# Fitting a minibinder to a response regulator domain

Covering an oily patch fringed with charges takes two kinds of chemistry: nonpolar side chains to shield the patch from water, and polar ones to satisfy its rim. This site, on a response regulatory domain-containing protein, posed that problem with phenylalanine, tryptophan and valine set among glutamate, lysine and arginine.

Target sequence: MEFVHPLEPILIIDDTKSSRDYLNQILTDLGYEDILECEDFDCAKPLLSEKSPKVIFLDVEIPDSEGSDILTYINNRYPHIHVVICFGHNSFENVENTWELGAKGVIAKPFNVQKVDTVMKRLELIE

Starting binder, 69 residues in three helices: MSKEDKRDLLHAKFFVDPVFSAADGDHKIYDEALGMVEPRVDEIVGKLSPEAKQMFKEHVEMLRREFMN

Predicted starting complex, target first:
Amino acid sequence: MEFVHPLEPILIIDDTKSSRDYLNQILTDLGYEDILECEDFDCAKPLLSEKSPKVIFLDVEIPDSEGSDILTYINNRYPHIHVVICFGHNSFENVENTWELGAKGVIAKPFNVQKVDTVMKRLELIE
Amino acid sequence: MSKEDKRDLLHAKFFVDPVFSAADGDHKIYDEALGMVEPRVDEIVGKLSPEAKQMFKEHVEMLRREFMN
Repeated sequence: MEFVHPLEPILIIDDTKSSRDYLNQILTDLGYEDILECEDFDCAKPLLSEKSPKVIFLDVEIPDSEGSDILTYINNRYPHIHVVICFGHNSFENVENTWELGAKGVIAKPFNVQKVDTVMKRLELIE
Repeated sequence: MSKEDKRDLLHAKFFVDPVFSAADGDHKIYDEALGMVEPRVDEIVGKLSPEAKQMFKEHVEMLRREFMN
């Protein structure tokens, strides 16, 4: 039997390889082992059913500006998945909208261990 | 805590947590971000029971220690 952490698999959706690699390394350093990566939602969409991720880190600066559409899609079809929205700038105008669309957390980039640890621990309390 | 308290507490934390991650020790950024969310946070916190208000206050104090030092 494979033991799986309650918040795994974790899926990272970010079109920038260095950002994906860095977040993956932070999660690995925190003890998470089952981490999936995609550069866009076309990659991620089949994984939602095939791999059943428990947490998604979603970069809203993905080309085509589809972040709110992606969040809506996931929340409607997979309401059990915890979506954490990653922002590249200090824009707080959208925080209410992301809550209403079902996001469970928000992280301002750049990532660091402390920010990621804080959000993951909060998600563990929801479980 | 009631179900409504749990939901409202989670909602208030959702708004306030990114203030601290965005600031990451920078007091100018902290003041600007806090000012943007504070009216909404105050509205949500106003709905909380005394117990949940205390829990929220303790959460914010923990974040200050962790991020603003």

All structures and changes in binding were predicted computationally, and none was confirmed by measurement. Each design was built on and compared with the best so far, called the reference.

## V37M

With V37M, predicted binding was essentially unaffected. The binder's Val37, in helix 2, had rested against the target's Phe92. The variant could not be placed reliably on the target, so methionine's contacts remained unknown. The starting design stayed the reference.

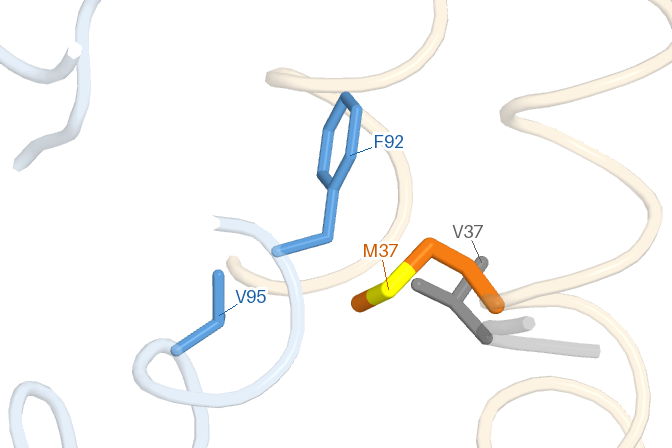
V37M beside target Phe92 and Val95, with the old side chain gray, the new one orange and target residues blue. Each close-up shows one of several predicted models, with close polar atoms joined by dashes; the description keeps to bonds found in a majority of the models.

## P18A

The P18A variant was a far better predicted binder and became the reference. In helix 1, proline had touched target Phe92 and Val106; alanine kept those and added Phe87 and Val95. Proline cannot donate a helical backbone hydrogen bond, so alanine plausibly steadied the helix while seating it more snugly.

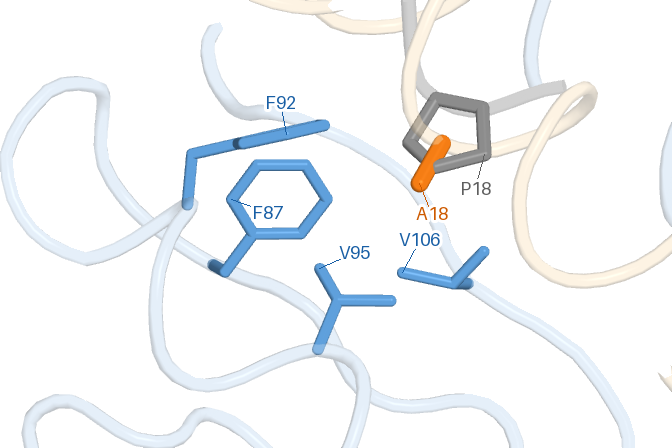
P18A with target Phe87, Phe92, Val95 and Val106.

## R7Y

R7Y made little difference to modelled complex formation. Arginine in helix 1 had only grazed the target's Trp99, whereas tyrosine lay against it and formed a hydrogen bond. The added contact brought no clear benefit, and the mutation was dropped.

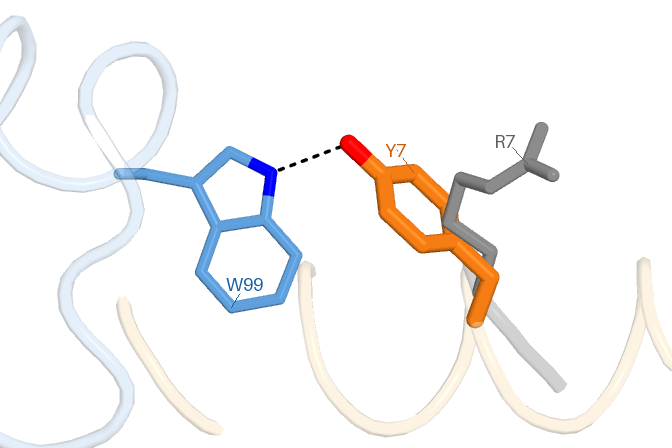
R7Y beside target Trp99.

## H11V, S21D, A33I and M36Y

Together, H11V, S21D, A33I and M36Y were expected to lower affinity sharply and were discarded. Binder His11 had hydrogen-bonded to target Trp99, and binder Ser21 to the backbone of target Ala108. Both helix 2 residues had leaned on target Phe92. No dependable model of the complex emerged, and no single mutation could be blamed.

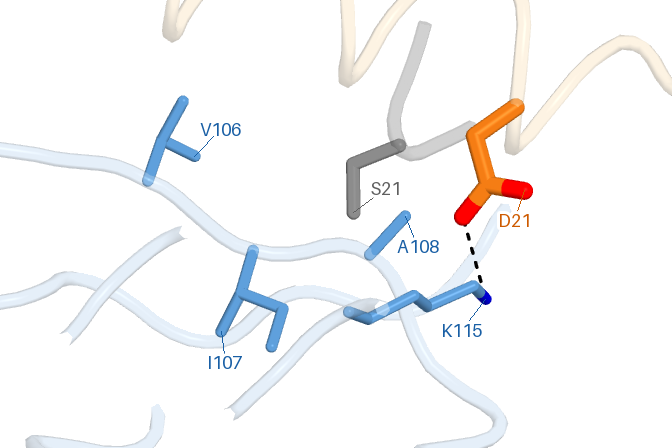
S21D with target Val106, Ile107, Ala108 and Lys115.

## K13Q

In the K13Q variant, the computed interaction was strengthened, making it the reference. Lysine in helix 1 had scarcely reached the target's Arg122, while glutamine settled against it with a hydrogen bond. Replacing a positive charge near arginine with a neutral acceptor probably helped, even though binder Asp24 lost its salt bridge to target Lys115.

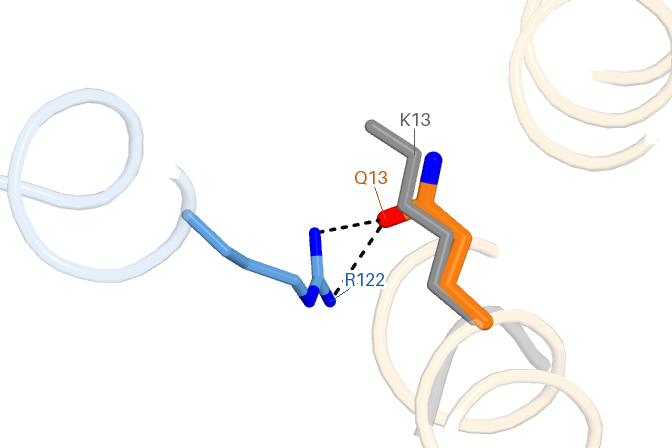
K13Q beside target Arg122.

## F67W

Modelling suggested that F67W cost the binder much of its affinity, so phenylalanine stayed. From helix 3, it had touched target Gln114, Lys115 and Thr118. Tryptophan lost Thr118, and binder Leu10, Gln13 and Ala18 also gave up contacts. The larger ring may have nudged the whole binder out of position.

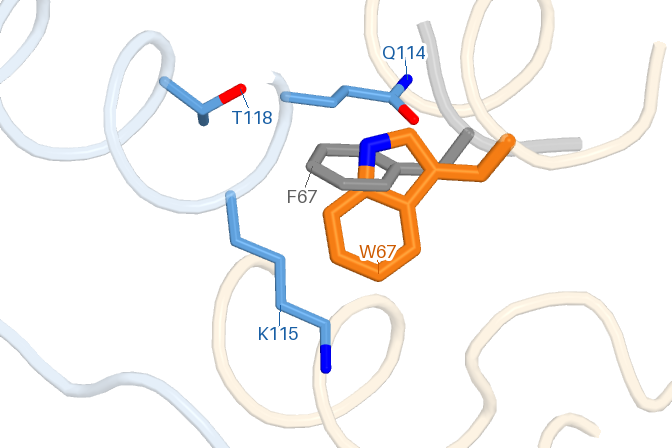
F67W with target Gln114, Lys115 and Thr118.

## F14V and D24N

With F14V and D24N, predicted binding suffered badly, and neither was kept. The binder's Phe14, in helix 1, had spanned target Val95, Trp99 and the stretch from Ala103 to Val106; valine reached only Trp99 and Val106. In the binder's loop, Asn24 preserved aspartate's contacts with target Asn112 and Lys115 but lacked its charge.

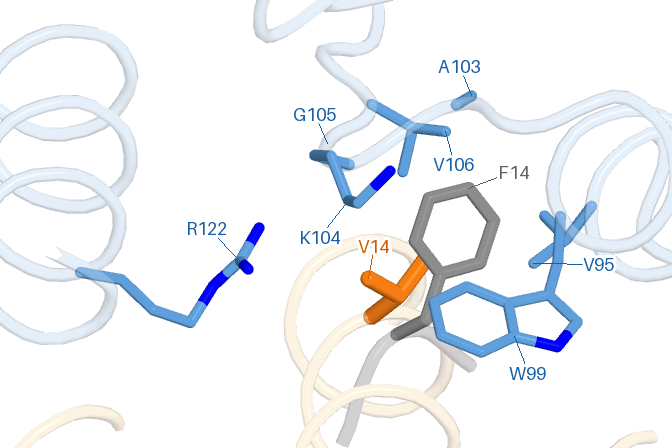
F14V with target Val95, Trp99, Ala103 to Val106 and Arg122.

## F14V alone

The F14V variant was a worse predicted binder than the reference and was set aside. Valine again touched only target Trp99 and Val106, probably leaving empty space where the ring had been. The drop was smaller than with D24N included, suggesting that the charge on binder Asp24 also mattered, at least in that combination.

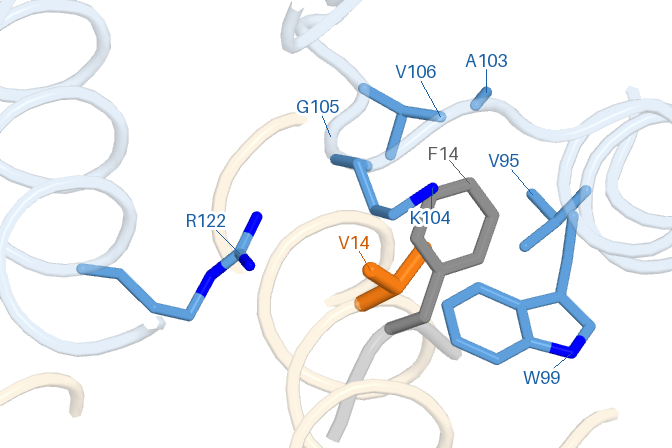
F14V alone, with target Val95, Trp99, Ala103 to Val106 and Arg122.

## L10A, H11N, F14M and I29E

The computed consequence of L10A, H11N, F14M and I29E was a large loss of binding, leaving the reference unchanged. Binder Leu10 and His11 had both lain against target Trp99, but their smaller replacements made no lasting target contact. Methionine retained most of phenylalanine's partners, and binder Glu29 gained a hydrogen bond to target His89. Uncovering Trp99 was a plausible cause, though this design did not isolate it.

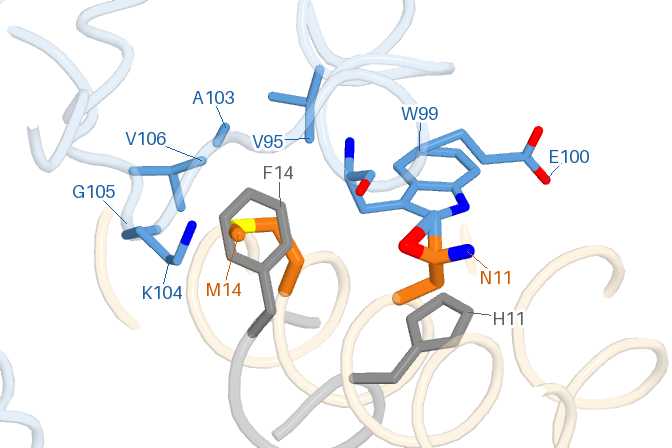
F14M and H11N with target Val95, Trp99, Glu100 and Ala103 to Val106.

## H11V, F14M, S21L and F67H

Combining H11V, F14M, S21L and F67H was expected to reduce affinity greatly, and none was retained. The original side chains had contacted target residues across the site, including Trp99, Val106, Ala108 and Thr118. Leucine lacks the hydroxyl that serine offered the target's backbone, but the variant's placement was too uncertain to explain the loss.

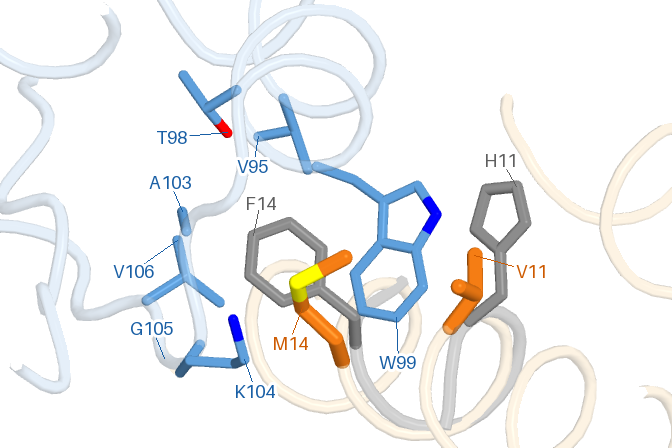
F14M and H11V laid onto the earlier design's pose, with target Val95, Thr98, Trp99 and Ala103 to Val106.

## L10Q and D24N

In the variant carrying L10Q and D24N, the modelled interaction was weakened, so the reference stood. Binder Gln10 still touched target Trp99 and Ile126 and gained a hydrogen bond to Arg122, while binder Gln13 lost its own to that arginine. Binder Asn24 kept the loop's contacts. Either the added polarity or the missing charge could have been responsible.

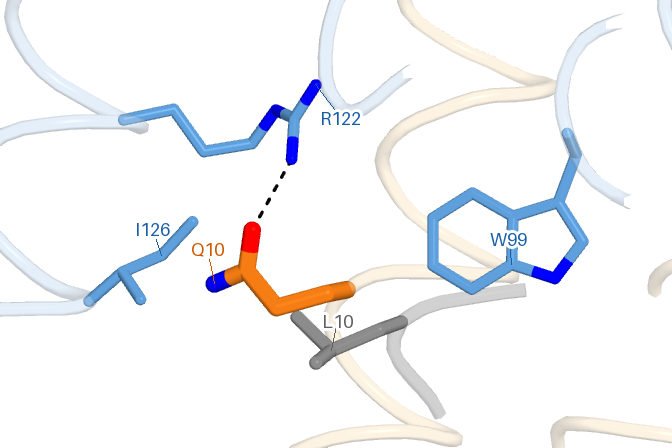
L10Q with target Trp99, Arg122 and Ile126.

## L10E and A18L

The design with L10E and A18L was a poorer predicted binder and was not adopted. Glutamate kept leucine's contacts with target Trp99 and Ile126. Binder Leu18 reached target Glu96 in place of Val95, which also lost contact with binder Phe14 and Phe15. That hinted at crowding around position 18, although the new charge may have contributed.

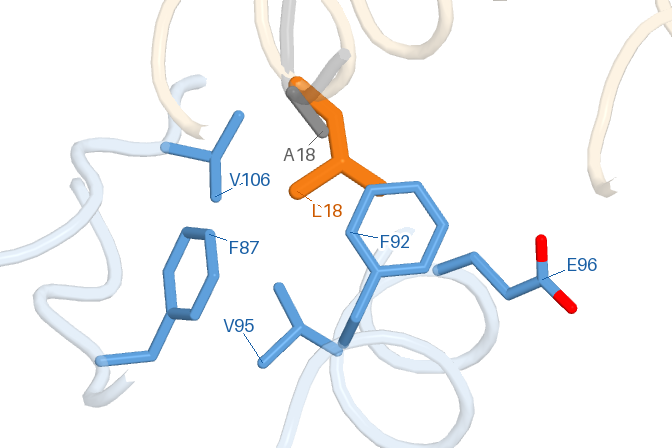
A18L with target Phe87, Phe92, Val95, Glu96 and Val106.

## D24E

D24E brought a loss in predicted binding, so aspartate remained. The longer glutamate formed a salt bridge with target Lys115 but gave up the hydrogen bond to target Asn112. With the charge unchanged, the result suggested that side-chain length mattered in this loop.

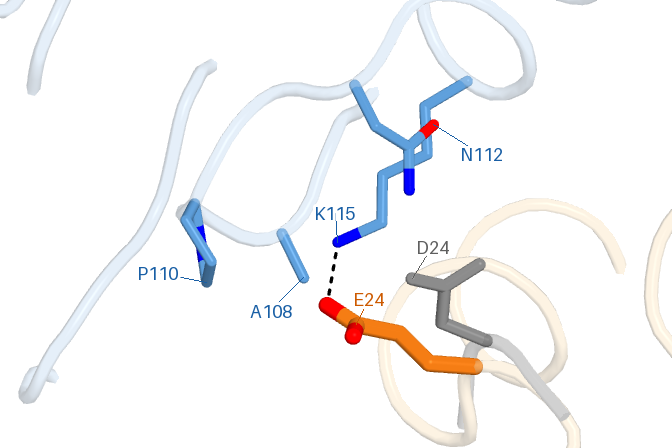
D24E with target Ala108, Pro110, Asn112 and Lys115.

## K6R and E66T

K6R and E66T together were expected to raise affinity, and both entered the reference. In helix 1, Lys6 had lacked a stable partner, whereas arginine hydrogen-bonded to the backbone of target Ile126. In helix 3, threonine stayed against target Gln114 but lost glutamate's hydrogen bonds to Gln114 and Thr118. Binder Val19 also met target Phe92, and binder Asp24 regained its salt bridge. Neither mutation could be credited alone.

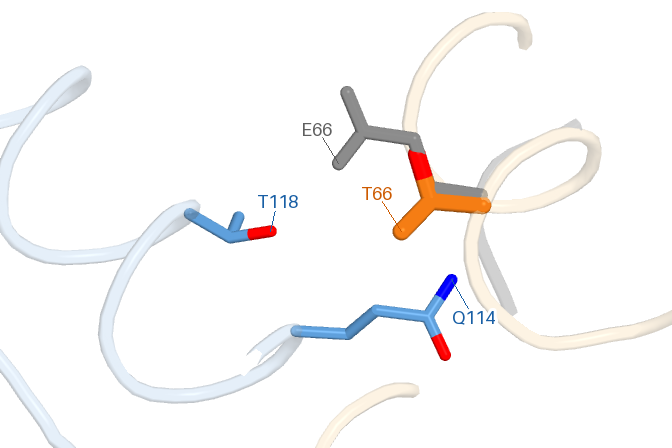
E66T with target Gln114 and Thr118.

## H11K, F15L, A22L and M55E

With H11K, F15L, A22L and M55E, the computed interaction grew stronger, and all four were carried forward. Binder Lys11 lost histidine's hydrogen bond to target Trp99 but still lay against the ring, adding salt bridges to target Glu96 and Glu100. Lysine's hydrocarbon stem and charged tip plausibly suited that mixed surface.

Binder Leu22 extended alanine's contacts with target Phe87 and Phe92 to His89 and Ala108. Binder Leu15 kept target Glu96 but lost Val95, and binder Glu55 made no persistent contact. Their separate contributions remained unresolved.

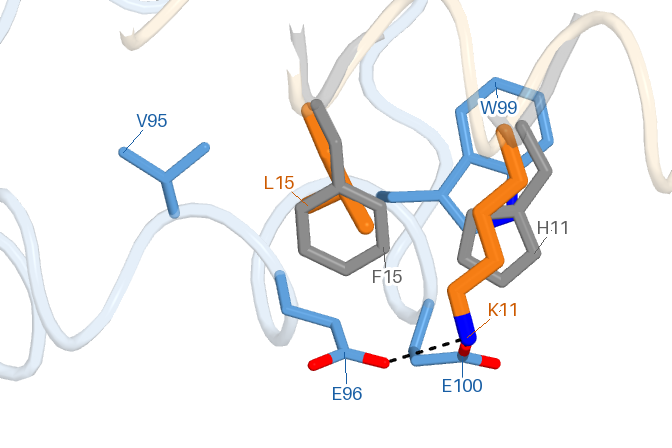
H11K and F15L with target Val95, Glu96, Trp99 and Glu100.

## T66I

Modelling suggested that, upon T66I, the binder retained about the same affinity, so threonine stayed. Isoleucine still rested on target Gln114, although the hydrogen bond from the binder's backbone disappeared. The position appeared to tolerate either branched side chain.

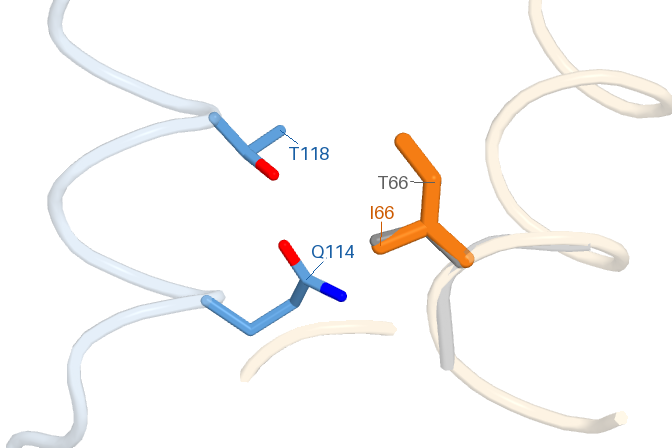
T66I with target Gln114 and Thr118.

## What this target wants from a binder

The best design combined K6R, H11K, K13Q, F15L, P18A, A22L, M55E and E66T. It was predicted to bind far better than the start, with a confidently modelled interface.

Final sequence: MSKEDRRDLLKAQFLVDAVFSLADGDHKIYDEALGMVEPRVDEIVGKLSPEAKQEFKEHVEMLRRTFMN

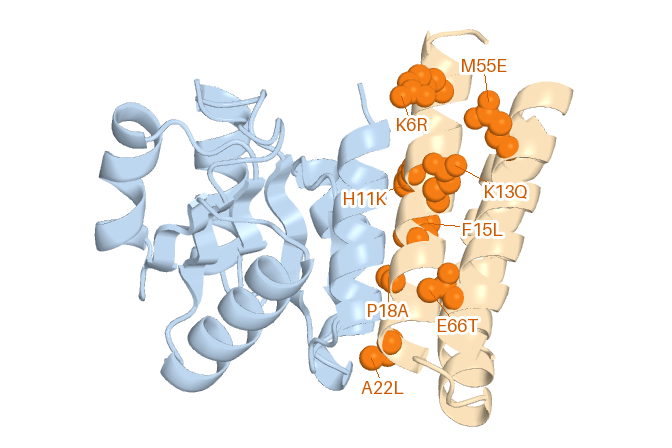
The final complex, with the target pale blue, the binder pale orange and side chains that differ from the start as orange spheres.

The predictions favored an interface carried by helix 1, with a broad phenylalanine at position 14 and a small, helix-friendly alanine at 18 covering the target's nonpolar center. Helix 2 added nonpolar cover for target Phe92, and binder Phe67 rested against target Gln114, Lys115 and Thr118.

At the rim, they favored neutral glutamine at 13 beside target Arg122 and a short acid at 24 near target Asn112 and Lys115. The best design also kept Leu10, Ser21 and the salt bridges from its Asp17 and Arg40 to target Arg122 and Glu96. Binder Arg6, Lys11 and Leu22 added contacts, but were favored only within groups of mutations.

The models argued against proline at 18, valine at 14, tryptophan at 67 and glutamate at 24. Less directly, they discouraged enlarging position 18, neutralizing 24 or uncovering the target's Trp99.